User: The target is a hemoglobin-like flavoprotein from Armatimonas, possibly just one domain of it, and the binder is a nanobody.

Target sequence: MTETQKQLLRTVLEAALAEPPAGEETLASLFYDRLFTVAPGVRPLFHNRLSIQEEKFTQMLVMLHNSLDRLDHLVPTVWQSGRNHKLYGAESAHYEVVGEVLLWALGEKLGPESLTEEVRAAWNEFYNLLSLIMQEAAESG

Starting nanobody: QLQLVESGGGLVQAGGSMRLSCAASRNIIIYHVGWHRQAPGKQRELVAKIYLDTTDYADSVKGRFTISRDNTKNTVYLQMNSLKVEDTAVYYCAARRPYGEKEYWGQGTQVTVSS

Computed backbone of the complex, before any changes:
């Protein structure tokens, strides 16, 4: 990832994670509402209450934002997520759906004009990295 | 399981340039990847390594060699400039997973620098 791409992601994540105005949904709420609508078959893989899942999602994205300057810093947490997803039966097709839903949720939170071709490309490169870490962790040992 | 194939070696005059390729049988973007070399009668030594957005080099090649990666081709490169006769060796690509103990090695490619 280029420095320009990292700066685009930093800007997008800061905006998407900002406290919403009263009555508007968080990024996490948009994400899970959409995920369970388009892929209802993944619902059984989630064992926590939705509020806990949304908090974990938000904390993960904050950590990812803070690690954009040093990508090696994100590996321990993302690796462990991949190990945990294997235990709960997550498959490679699930990562594809999650990536599509997350990008949709970013567009809903920020407005469709915020998802320029450049922003989409930067996000897809970043998400592919995260997905590979998780899938390699699931395949190890 | 993971296969690595080096290519791009051969004969080059001192002061010349050469690029080595390490093609992987699967995506290695998150692997620790290194180039090693072994000159006749010497021990294998690390030359360069890449991990995510971090690179590192042996002092003997700093400023002359550049490691890089093409994630769309599952390939790691070693660009070698200002080659010296003492750079003559078999060059090996090696890769290891994060938290993995097993190293995967290629078969090597010969680089010969003539004066």
């Amino acid at each position: 990832m280029t420095e320009t791409q990292k700066q685009l992601l930093r800007t997008v994540l800061e905006a998407a994670l900002a406290e919403p105005p009263a009555g508007e949904e968080t990024l996490a709420s948009l994400f899970y509402d959409r995920l369970f609508t388009v892929a209802p078959g993944v619902r059984p893989l989630f064992h926590n209450r939705l509020s806990i899942q949304e908090e974990k999602f938000t904390q993960m994205l904050v950590m990812l934002h803070n690690s954009l300057d040093r990508l090696d810093h994100l590996v321990p947490t993302v690796w462990q997520s991949g190990r945990n997803h294997k235990l709960y039966g997550a498959e490679s097709a699930h990562y594809e759906v999650v990536g599509e839903v997350l990008l949709w949720a970013l567009g809903e939170k920020l407005g469709p004009e915020s998802l320029t071709e450049e922003v989409r490309a930067a996000w897809n490169e970043f998400y592919n990295l995260l997905s590979l870490i998780m899938q390699e962790a699931a395949e190890s040992g | 399981q993971l296969q690595l194939v080096e290519s791009g070696g051969g004969l080059v005059q001192a002061g010349g340039s050469m690029r080595l390729s390490c093609a992987a049988s699967r995506n290695i973007i998150i692997y620790h990847v290194g180039w090693h070399r072994q000159a006749p009668g010497k021990q294998r030594e690390l030359v360069a390594k890449i991990y995510l957005d971090t690179t590192d080099y042996a002092d003997s090649v700093k400023g002359r060699f550049t490691i890089s990666r093409d994630n769309t081709k599952n390939t790691v490169y070693l660009q070698m400039n200002s080659l010296k006769v003492e750079d003559t060796a078999v060059y090996y690509c090696a890769a290891r997973r994060p938290y993995g103990e097993k190293e995967y090695w290629g078969q090597g490619t010969q680089v010969t620098v003539s004066s």

Where is the site?

Advisor: It is a mostly helical surface, where the target's hydrophobic L71, V75, W79, L129, L132 and I133 lie alongside its charged K6, D72 and E136. Numbering is sequential along each chain, with no antibody scheme. Every structure and binding outcome here is computed rather than measured.

User: Judge the nanobody's D53Y and P98V variant: does binding to the target drop?

Advisor: Yes, it is predicted to drop sharply. In the starting binder, D53 in CDR2 forms a salt bridge with target K6 and rests against L71, though it lies near the like charge of target D72. P98 in CDR3 sits on target V75 and W79. The variant has no reliable placement, and the two mutations' effects cannot be separated.

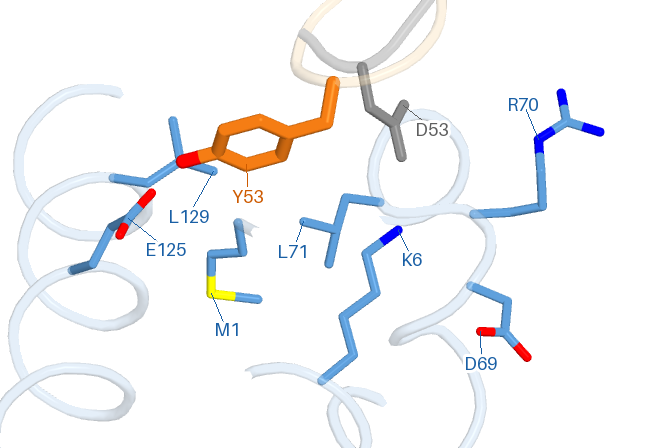
D53Y is shown near target K6 and L71, with the old side chain gray, the new one orange and target residues blue. Here and below, any dashes link polar atoms that lie close in one sampled model; only those that persist from model to model count as bonds in the text.

User: Would P98Y with Y99S help or hurt the interaction?

Advisor: Hurt, and badly, in the prediction. Both original residues lean on target W79. Serine removes an aromatic ring at 99 while tyrosine adds bulk at 98, which may spoil that fit, but the new contacts are too uncertain to tell.

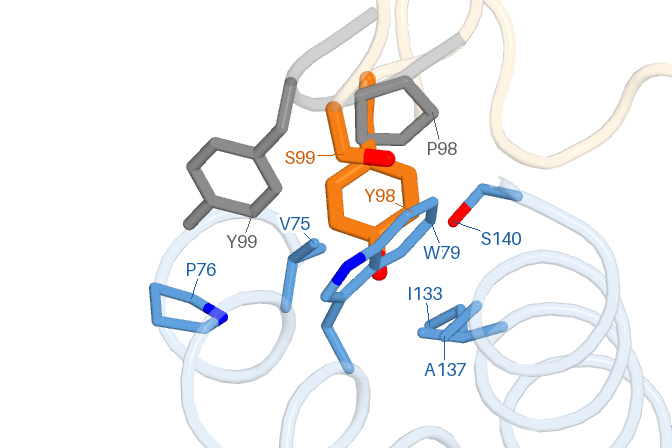
P98Y and Y99S are laid onto the earlier design's pose beside target V75, P76 and W79.

User: With Y51H and P98I, is binding tightened or loosened?

Advisor: Greatly loosened, by the look of the model. Binder Y51 in CDR2 lies against target D72, so this trial alters contacts in both CDR2 and CDR3. No dependable arrangement emerges to show which matters.

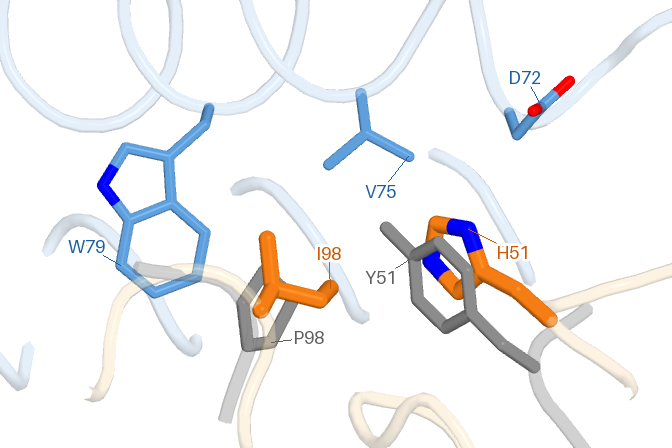
Y51H and P98I appear with target D72, V75 and W79.

User: Would P98I alone be a gain or a loss?

Advisor: A large predicted loss. Isoleucine seems chemically suited to target V75 and W79, yet the variant cannot be placed with confidence, so contacts don't explain the result. Proline restricts the backbone and may help shape CDR3 in this design.

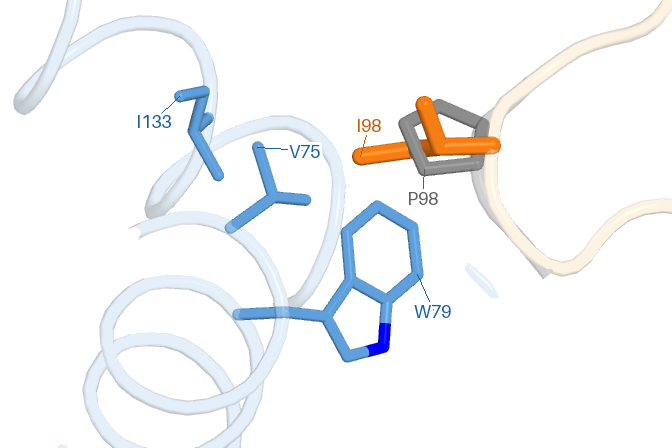
P98I is shown beside target V75, W79 and I133.

User: Judge R26M with D53M: does binding drop?

Advisor: Yes, computed binding falls steeply. Binder R26 in CDR1 pairs with target E136 and E139, and binder D53 with target K6. Uncharged methionine can keep none of these salt bridges, a plausible reason why the variant finds no clear position.

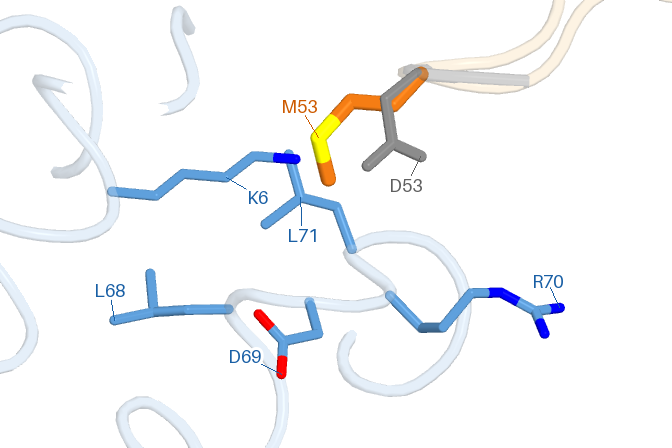
D53M is laid onto the earlier design's pose near target K6 and L71.

User: Would N27Y help or hurt?

Advisor: It is expected to hurt a great deal. Binder N27 in CDR1 only grazes target L132 and E136, so lost contacts hardly account for that. A bulky ring might disturb the loop, but there is no trustworthy pose to check.

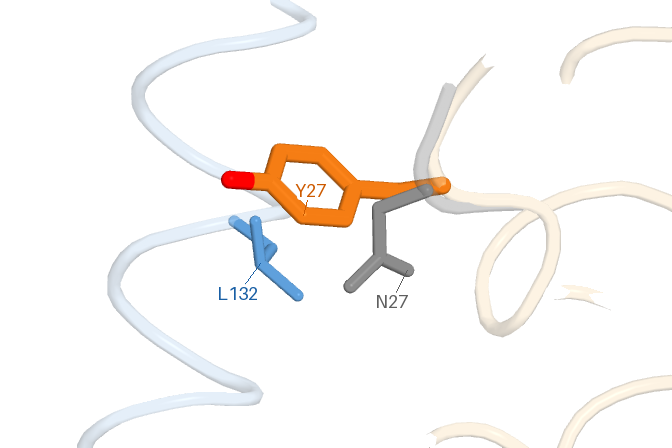
N27Y appears next to target L132.

User: With R97G, is binding tightened or loosened?

Advisor: Loosened, going by the prediction. Binder R97 in CDR3 makes a salt bridge with target E136. Glycine removes the charge and frees the backbone, and either could leave the docking as uncertain as it is.

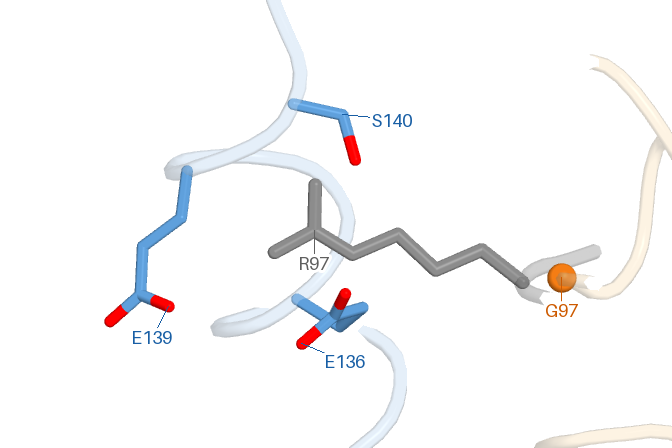
R97G is shown with target E136, E139 and S140.

User: Would N27G be a gain or a loss?

Advisor: A modelled loss, milder than with tyrosine, and again without a settled pose. Since both a larger and a smaller residue do worse, the binder's asparagine may support the shape of CDR1.

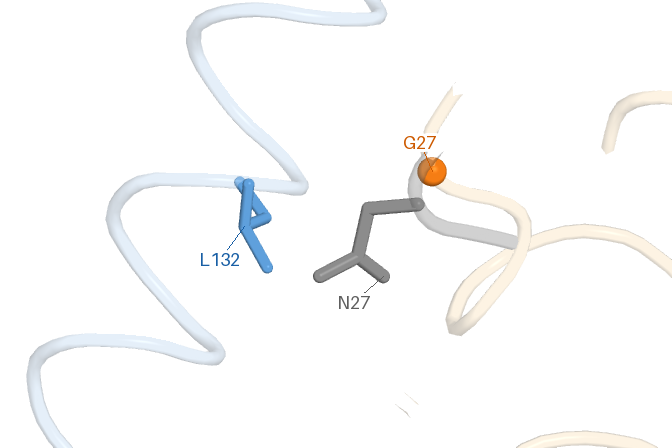
N27G appears beside target L132.

User: Judge Y51W with P98I: does binding drop?

Advisor: Yes, predicted binding drops a long way. Tryptophan enlarges the ring that meets target D72, but the new geometry is unresolved. P98I alone also does far worse, so this says little about tryptophan.

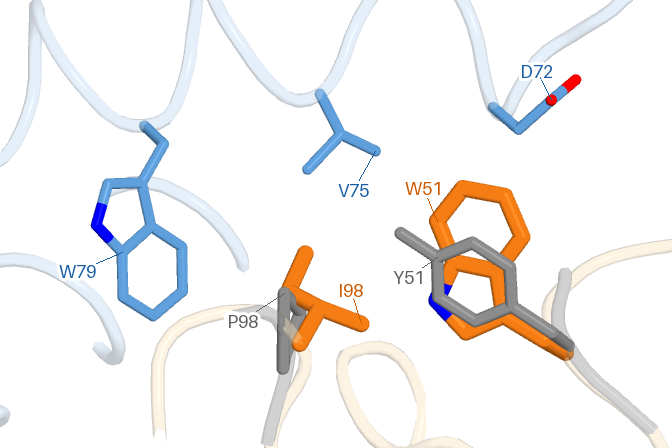
Y51W and P98I are laid onto the earlier design's pose near target D72, V75 and W79.

User: Would Y99R help or hurt?

Advisor: Hurt severely, according to the model. Binder Y99 lies against target W79, and a flexible, charged arginine is probably a poor substitute for its ring. The variant has no convincing placement, and the starting design remains the running best.

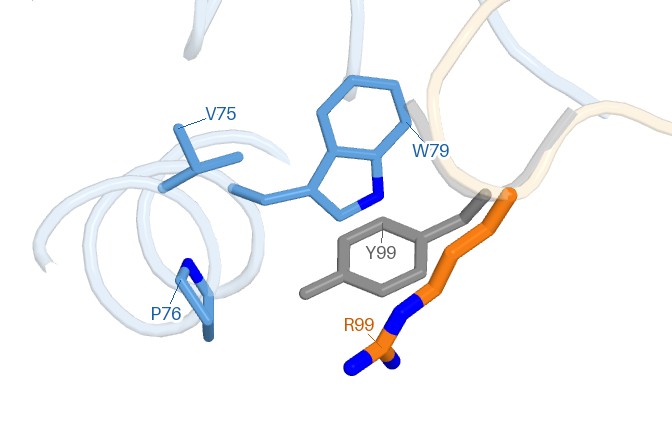
Y99R is laid onto the earlier design's pose beside target V75, P76 and W79.

User: With Y31N and Y51F, is binding tightened or loosened?

Advisor: Tightened, by the look of the prediction, and both mutations enter the running best. Binder Y31 in CDR1 touches and hydrogen-bonds to target E136, whereas N31 makes no lasting contact. Binder F51 stays against target D72 and also reaches V75, a neighbor that suits a ring with no hydroxyl.

Elsewhere, binder R97 now nestles against target E136, while binder R26 loses its salt bridge to target E139 and binder P98 leaves target V75. The interface seems to shift, and neither mutation can take the credit alone.

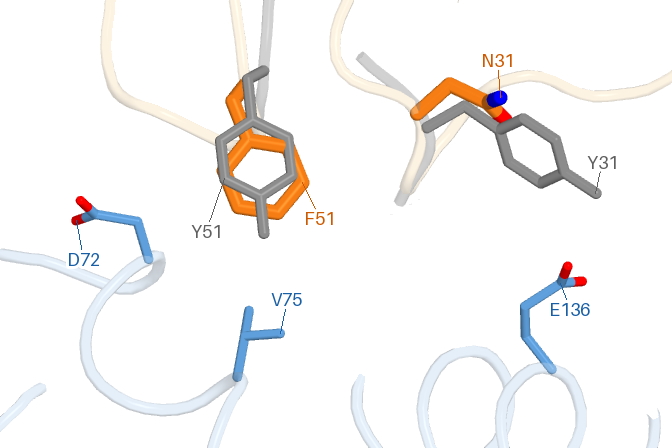
Y31N and Y51F are shown with target D72, V75 and E136.

User: On that design, would P98I be a gain or a loss?

Advisor: A large predicted gain, and it joins the running best. Where binder P98 touches only target W79, I98 reaches V75, W79 and I133, so its branched side chain appears to fill this hydrophobic patch better. The same mutation does far worse in the starting design, so its value depends on Y31N, Y51F or both, perhaps through how the loops sit on the target.

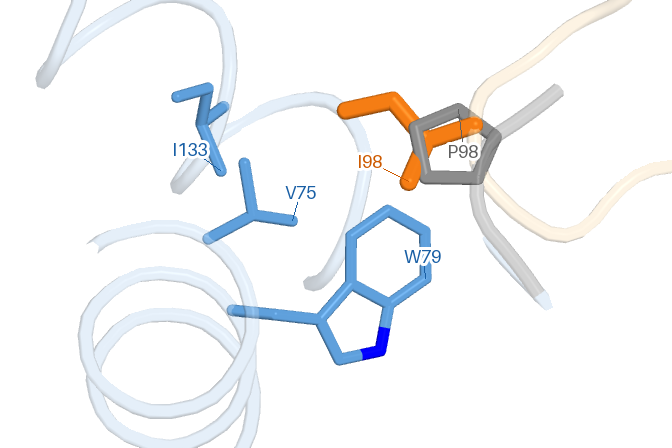
P98I appears among target V75, W79 and I133.

User: Judge the D53I variant: does binding drop?

Advisor: Yes, it is computed to fall far below the running best, with no secure pose. Isoleucine could in principle still touch target L71, but it cannot pair with target K6. This isolated mutation suggests that the charge matters, consistent with the tyrosine and methionine trials at this position.

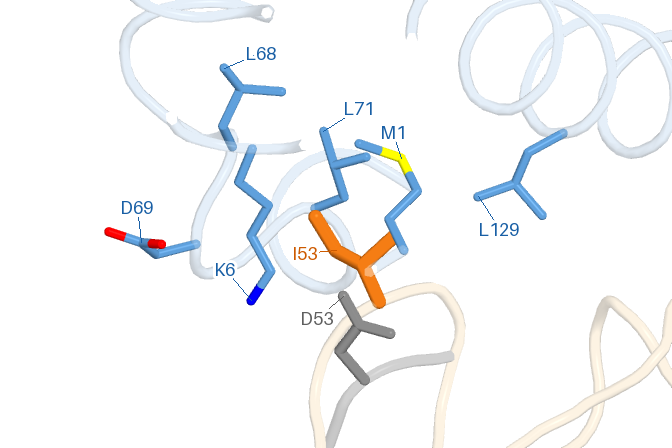
D53I is shown near target K6, L71 and L129.

User: Would T54Y with R97H help or hurt?

Advisor: Hurt heavily, the model suggests. In the running best, binder T54 in CDR2 hydrogen-bonds to target D72, and binder R97 pairs with target E136. Tyrosine may be too long to keep the hydrogen bond, and histidine is shorter than arginine and mostly neutral. With the variant's position unclear, either could be responsible.

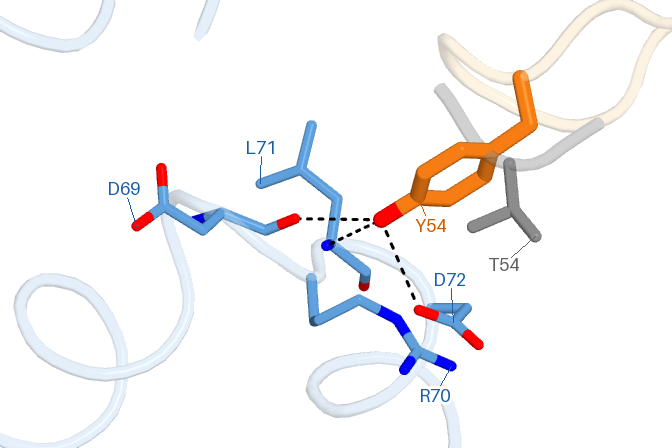
T54Y appears beside target R70, L71 and D72.

User: With I30V and Y99I, is binding tightened or loosened?

Advisor: Much loosened, as modelled. Binder I30 in CDR1 fits against target L132, I133 and E136, and binder Y99 against target W79. Both replacements are hydrophobic but smaller and may leave gaps, though no reliable structure confirms this or separates their effects.

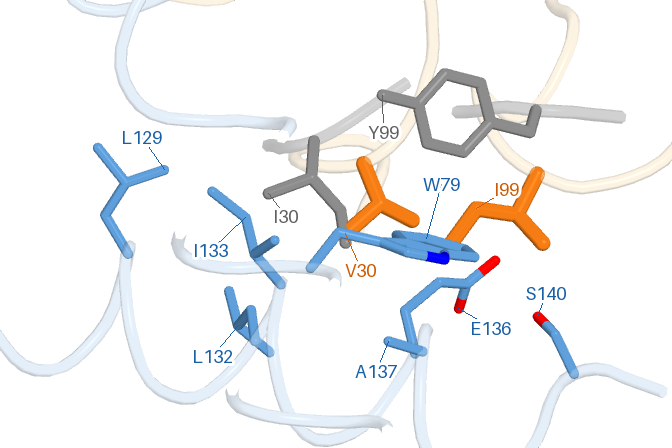
I30V and Y99I are laid onto the earlier design's pose near target W79, L132, I133 and E136.

User: Which design is best overall?

Advisor: The one carrying Y31N, Y51F and P98I. Its predicted binding is far better than the starting design's, and its modelled interface is moderately confident.

Final nanobody: QLQLVESGGGLVQAGGSMRLSCAASRNIIINHVGWHRQAPGKQRELVAKIFLDTTDYADSVKGRFTISRDNTKNTVYLQMNSLKVEDTAVYYCAARRIYGEKEYWGQGTQVTVSS

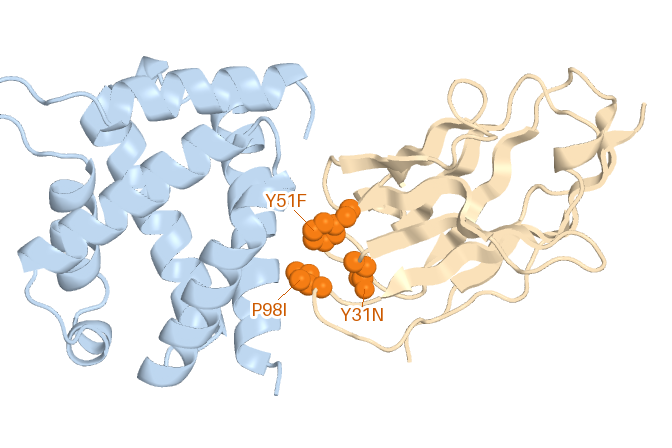
The whole final complex shows the target in pale blue and the binder in pale orange, with the side chains from Y31N, Y51F and P98I as orange spheres.

User: What does this target want from a binder?

Advisor: The predictions favor hydrophobic contact supported by matched charges. Binder I98 covers target V75, W79 and I133, with binder Y99 adding an aromatic ring against W79. Binder F51 and L52 cover the target's stretch from L71 to V75, and binder I29 and I30 meet the helix bearing target L132. For polar contacts, they favor an acid at binder 53 facing target K6 and arginine at binder 97 facing target E136. Binder T54 hydrogen-bonds to target D72, though it is never tested alone.

They argue against removing those charges, replacing the binder's ring at 99, or swapping its N27 for tyrosine or glycine. They favor isoleucine at 98 only in the design that already has N31 and F51, so those residues are best kept together.